# Tuning a helical minibinder against a MarR regulator

Our target was a MarR family transcriptional regulator from Pseudomonadota, or possibly one domain of it.

Target sequence: MDQDPLAFRLFNEIGIISQLSAAIMTRVLPHGLSMAQFGVLNHFVRLGGERTPAKLANAFQVTRGAMTNTLTRLEAQGFVSLRADPDDGRGKIVQITDAGRQAREDALAVLMHEVAKLDGKVNWADIEEMLPKLEALRKILDEERFKAD

Starting minibinder, 94 residues long: QNFEYDVSSDDLDELFDQFERVYDEVLVALFDAKSSDEILDAFAQFTEIYEQFKERLEELKEENPDDEQISDFLKDIEHQYNQQKFFAEYLLEQ

In silico complex, binder last:
């Protein structure tokens, strides 16, 4: 059996887990939310405050076009609002609405219901042990992307 | 399963919405597939859809060569296509 290098095996696992979890989420997300839309709503709920579309695009590592499209769909549903940036005449400021906060809460409730189906199949103690290691890896990769400038 | 889409629009937001919806539908279809035949069928349709959107965006780019949004969209759909290809190939190996 061929063994790919360790780093490639790790990134392949992460990539597959990402697609599997995205499929589960896409299937159950309420309000017609996409994974991208849910991600934006979750970002605002976790971090608070207001963001520009450019800052959001950078945070999510997507093109400005992709983020603009996601924000347009969220605004059409009333989940975010966009307004002119008072400090930048051409810029926009994005903030989550009360409806958007509720949509995120609804999505989280559905997600937790789906996660409960994994009871008895997933060792949550193993997950708790693994999470700090994944966080450490994420921080390293995050720092390295700034050095590639 | 058949994935409905329409590439005729001149509106980039419309085209993006169509592609993103189809991407999500294909993702769920691949996840739910119960045979290699279902995986192959879903992915073959997505490949054709991707090629149709790519061709349409290239037409719009010829008409609007300085529009960075079109170039961004081309990059986005290529990345998304490669993600689904990677997933489909994994599923076929199971």

The site covered two mostly helical stretches of the target. One ran from N12 to R27 and included the nonpolar I16, L20, A23 and I24. The other ran from T63 to R73, with small G65 and A66 among polar neighbours. The binder faced them with helices 1 and 3.

Every structure and outcome here came from computational prediction, with nothing measured in a laboratory. Each mutant was built on the current lead, initially the starting design, and every substitution was in the binder.

## 1. F16Y, L27W, D76L, Q84E

On helix 1, F16 had touched target A66 and N69, and L27 target A22 and A23. On helix 3, D76 had hydrogen-bonded to target T63, while Q84 grazed target Q19.

Predicted binding was sharply reduced. No reliable pose emerged, so contacts could not explain why, though tryptophan may have been too bulky against the alanines.

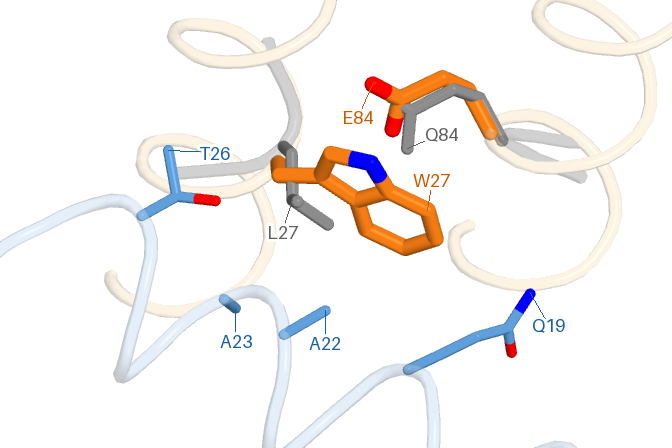
L27W and Q84E near target Q19, A22, A23 and T26, with old side chains gray, new ones orange and target residues blue. Here and below, any dashes link polar atoms that lie close in one sampled model; the discussion ignores those that don't recur across predictions.

## 2. D17N, V28K, Q84E, F86Q

Binder D17 had engaged target N69 and R73, V28 target T26 and R27, and Q84, faintly, target Q19. Binder F86 had covered target N12, G15 and I16.

This mutant greatly reduced predicted binding. Binder N17 lost the salt bridge to target R73, and K28 made no lasting contact, although E84 and Q86 hydrogen-bonded to target Q19 and N12 respectively. The new bonds apparently could not replace the lost packing and charge pairing.

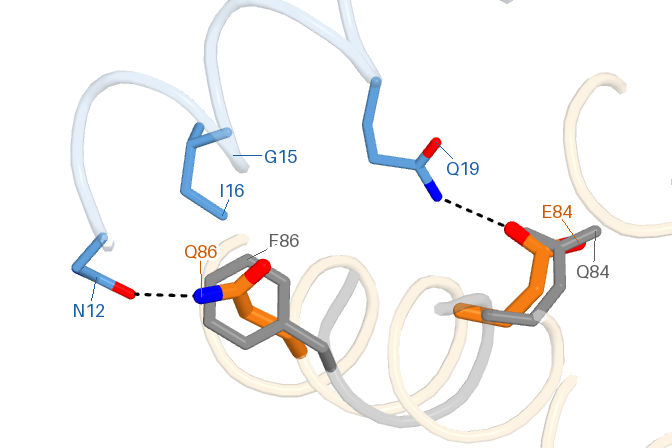
F86Q and Q84E beside target N12, G15, I16 and Q19.

## 3. D13L, D17S, R21D, Q69L

Binder D13 had made a backbone hydrogen bond with target N69, and D17 had engaged target N69 and R73. Neither R21 nor helix 3's Q69 had touched the target consistently.

Predicted binding improved, and all four substitutions entered the current lead. L13 rested against target T68 and N69, L69 met target G65, and S17 kept the bond to target N69. Binder D21 and E20 both paired with target R73. Added nonpolar packing and removal of a positive charge near that arginine may have helped, but no substitution was tested alone.

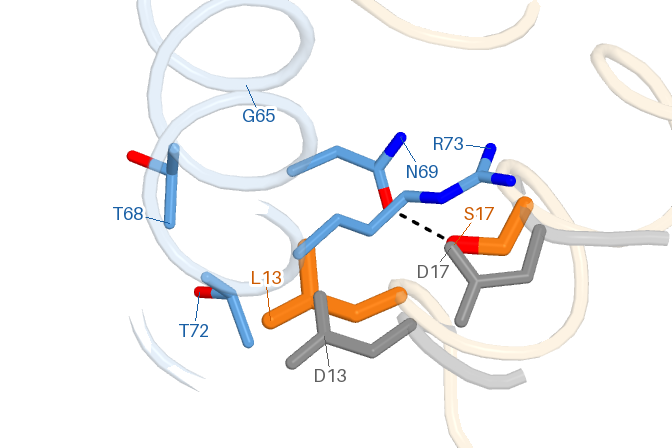
D13L and D17S beside target T68, N69, T72 and R73.

## 4. D21H, F31W, D72L, F87N

Binder D21 had paired with target R73, and F31 had lain against target L20, A23, I24 and R27. On helix 3, D72 had touched target T63, and F87 target Q19 and L20.

The result was a large reduction in predicted binding, with no trustworthy pose to inspect. Altering both phenylalanines around target L20 was one plausible cause.

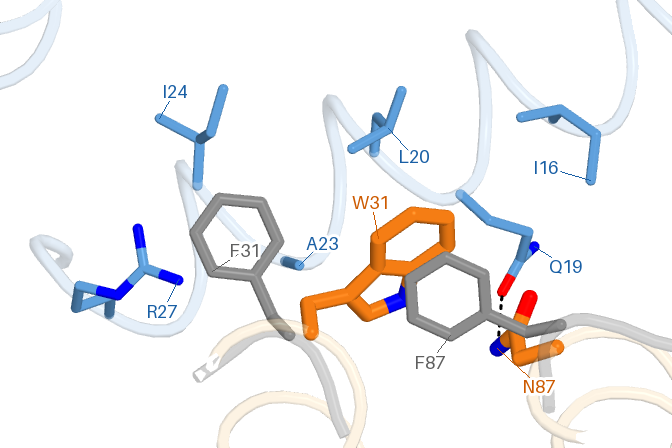
F31W and F87N near target Q19, L20, A23, I24 and R27.

## 5. L13I, F16L, F86W, F87Y

Binder L13 and F16 had flanked target N69, while F86 and F87 had covered the target helix from N12 to L20.

Predicted binding was reduced. I13, W86 and Y87 kept their target partners, and W86 added a hydrogen bond to target N12. However, L16 no longer reached target N69, binder S17 lost its bond there, and L69 left target G65. A looser hold on that stretch may have been responsible.

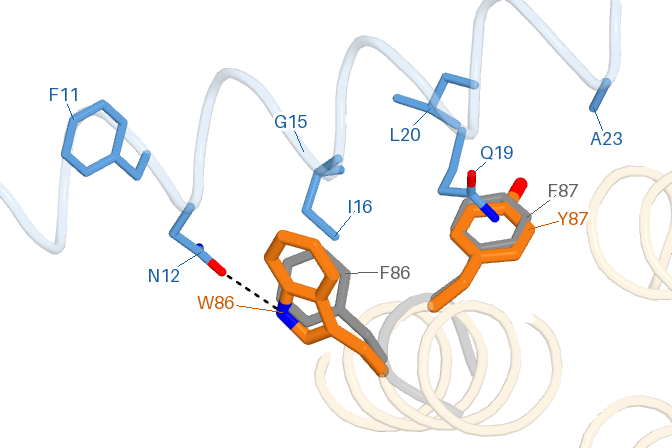
F86W and F87Y along target N12, G15, I16, Q19 and L20.

## 6. D21Q, Y23N

On helix 1, D21 had formed a salt bridge with target R73, and Y23 a hydrogen bond with target Q19.

Predicted binding was essentially unchanged, and the current lead stayed. Neither new residue held a contact, and binder E20 also lost its bridge to target R73. These polar links seemed dispensable, perhaps because water could satisfy the same groups.

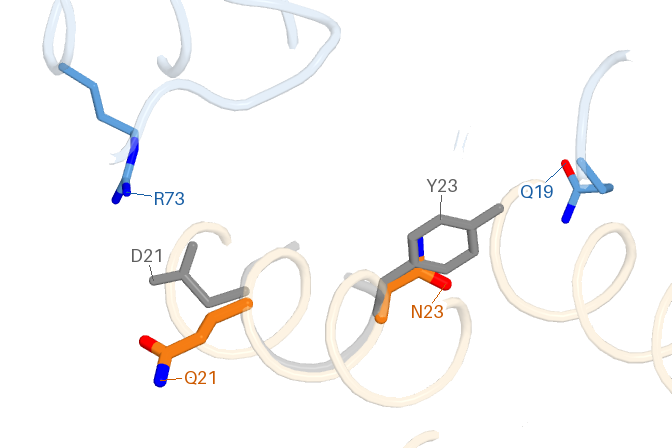
D21Q and Y23N with target Q19 and R73.

## 7. E20R, F31Y, D72H, Q84W

Binder E20 had engaged target N69 and R73, and F31 the patch around target A23. D72 had touched target T63, and Q84 had brushed target Q19.

Here predicted binding fell steeply. The binder could not be placed with confidence, so repulsion between its new R20 and target R73 remained only a guess.

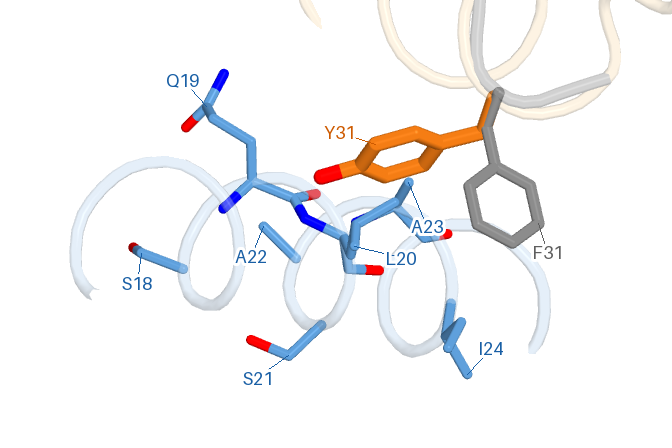
F31Y laid onto the earlier design's pose, near target L20, A23 and I24.

## 8. D21E, D72Y, F73Y, F87N

Binder D21 had paired with target R73. Along helix 3, D72 had met target T63, F73 target G65, and F87 target Q19 and L20.

Predicted binding was strongly reduced. Both tyrosines kept their packing, and Y73 hydrogen-bonded to the backbone of target G65. But E21 only skimmed target R73, N87 lost target L20, and F31 lost target I24. Eroded hydrophobic packing seemed the likeliest cost.

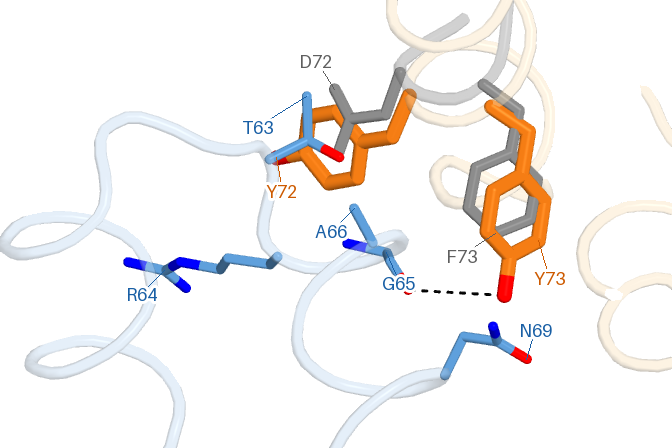
D72Y and F73Y beside target T63, G65 and A66.

## 9. D32E, A42L

Helix 1's D32 had formed a salt bridge with target R27, while helix 2's A42 had made no stable target contact.

The pair improved predicted binding and was carried into the current lead. E32 kept the bridge, and L42 stayed off the target, so these contacts did not explain the gain. Glutamate's longer reach or greater helix preference might have contributed, as might leucine packing within the binder.

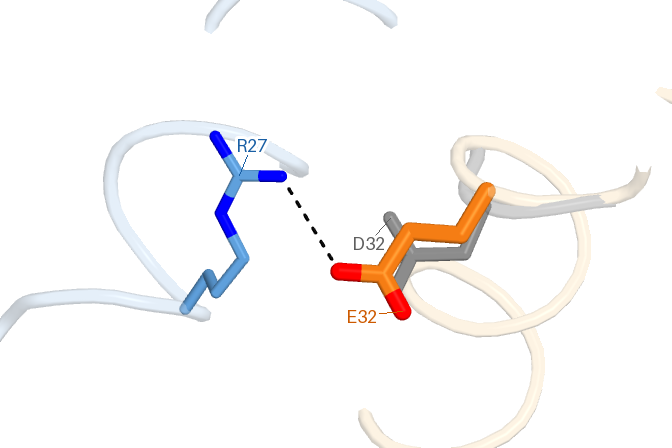
D32E opposite target R27.

## 10. L13F, F16H, L27T, F73V

Binder L13 and F16 had both touched target N69, with F16 also on target A66. L27 had covered target A22 and A23, and F73 target G65.

A large drop in predicted binding followed. F13 shifted to target T68 and H16 kept its partners, but T27 lost target A22 and V73 fell short of the target. Binder S17 and E20 lost their bonds to target N69. The smaller side chains probably covered these shallow surfaces poorly.

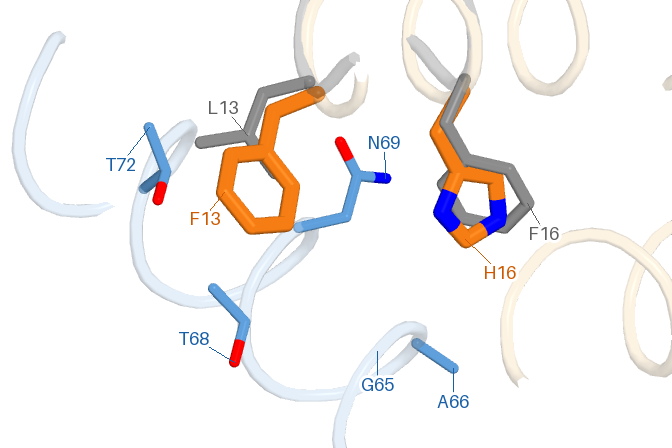
L13F and F16H near target A66, T68 and N69.

## 11. F31Y, Q83K

Binder F31 had contacted target L20, A23, I24 and R27, while helix 3's Q83 had just reached target Q19.

Predicted binding held about level, and neither substitution was kept. Y31 retained all but target R27, and K83 remained marginal, suggesting that the patch tolerated a hydroxyl on the ring.

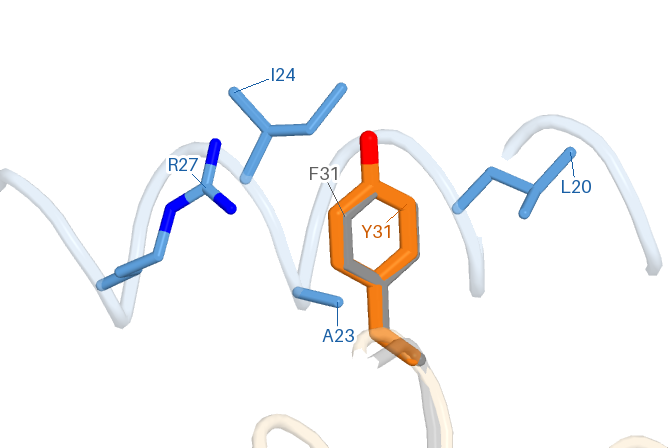
F31Y against target L20, A23, I24 and R27.

## 12. F16A, Y90F

Binder F16 had rested on target A66 and N69, and helix 3's Y90 on target I16.

These substitutions reduced predicted binding. F90 still met target I16, but binder A16 lost target A66, and S17 and D72 lost their hydrogen bonds to target N69 and G65. That pointed toward the missing ring at binder position 16, without isolating it.

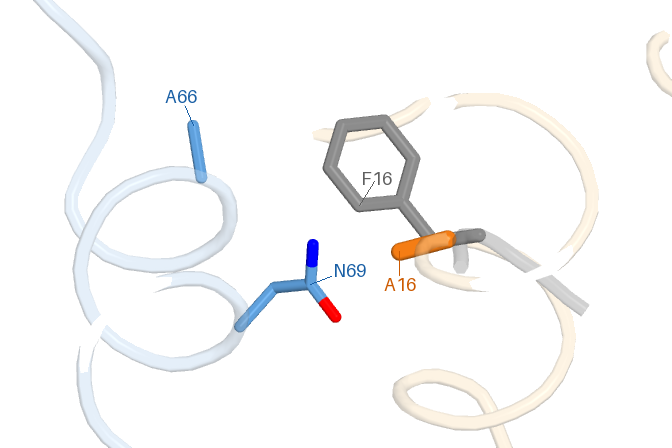
F16A beside target A66 and N69.

## 13. E20S, Y23S, F73W, D76Y

Binder E20 had engaged target N69 and R73, and F73 had covered target G65. Y23 and D76 had hydrogen-bonded to target Q19 and T63 respectively.

Predicted binding was much reduced. The serines made little or no contact, W73 stayed on target G65, and Y76 moved to target A66. Binder D72 lost both target T63 and G65, so the larger rings may have displaced helix 3.

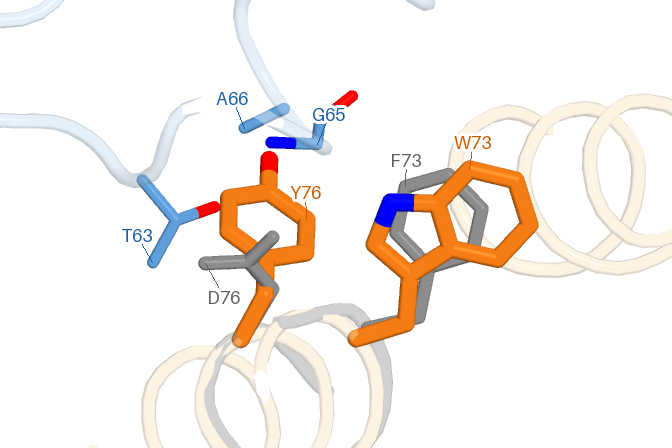
F73W and D76Y near target T63, G65 and A66.

## 14. Q1S, F31Y

Q1, at the binder's tip, had no regular target partner, while F31 had sat on the patch around target A23.

There was no appreciable change in predicted binding, and the current lead stood. Y31 again touched target L20, A23 and I24, although binder F16 lost target A66. Either ring appeared adequate at position 31.

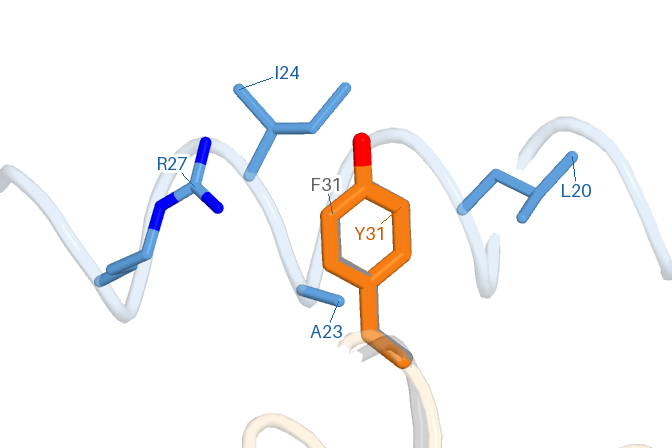
F31Y with target L20, A23, I24 and R27.

## 15. L27F, F73Y

Binder L27 had lain over target A22 and A23, and F73 over target G65.

Predicted binding declined. Both new residues kept those partners and F27 added target Q19, but Y23 lost its bond to target Q19, and D72 and F86 lost packing on target G65 and N12. Extra bulk may have unsettled the surrounding fit.

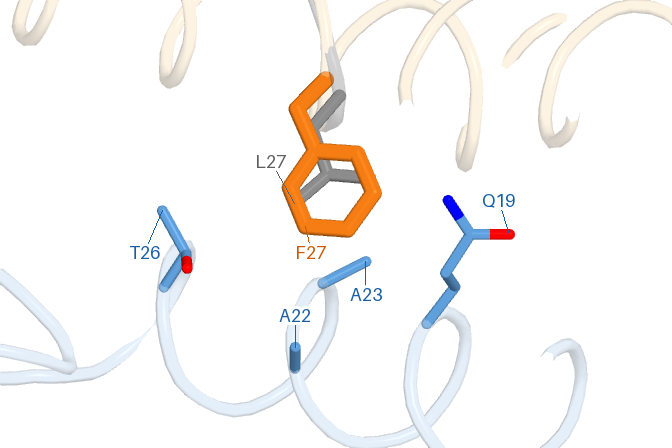
L27F near target Q19, A22, A23 and T26.

## What the target wanted

The best design overall was mutant 9, carrying D13L, D17S, R21D, D32E, A42L and Q69L.

Final sequence: QNFEYDVSSDDLLELFSQFEDVYDEVLVALFEAKSSDEILDLFAQFTEIYEQFKERLEELKEENPDDELISDFLKDIEHQYNQQKFFAEYLLEQ

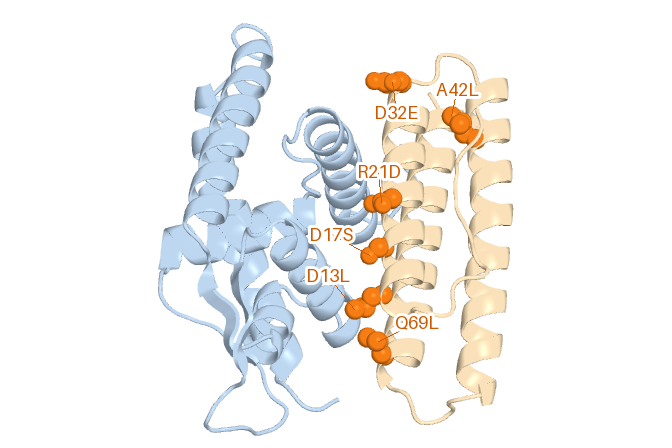
The final complex, with the target pale blue, the binder pale orange and side chains that differ from the start as orange spheres.

The predictions favored well-fitted nonpolar side chains on both stretches, though grouped substitutions left individual roles uncertain. On the first, binder L27 covered the target's alanines, V28 met target T26 and R27, and phenylalanine or tyrosine served at position 31. Binder F86, F87 and Y90 lay around target I16 and L20, with acidic E32 facing target R27.

On the second, they favored binder L13, F16, L69 and F73 around target G65 to N69. Hydrogen bonds supported that packing, from binder S17 and E20 to target N69, and from binder D72 and D76 to target G65 and T63. The salt bridges to target R73 and binder Y23's hydrogen bond looked optional.

The changes to avoid were those recurring in mutants with reduced predicted binding: shrinking binder F16, making F87 polar, resizing L27 or F73, and replacing D72 or D76. Added hydrogen bonds did not rescue mutants that gave up packing.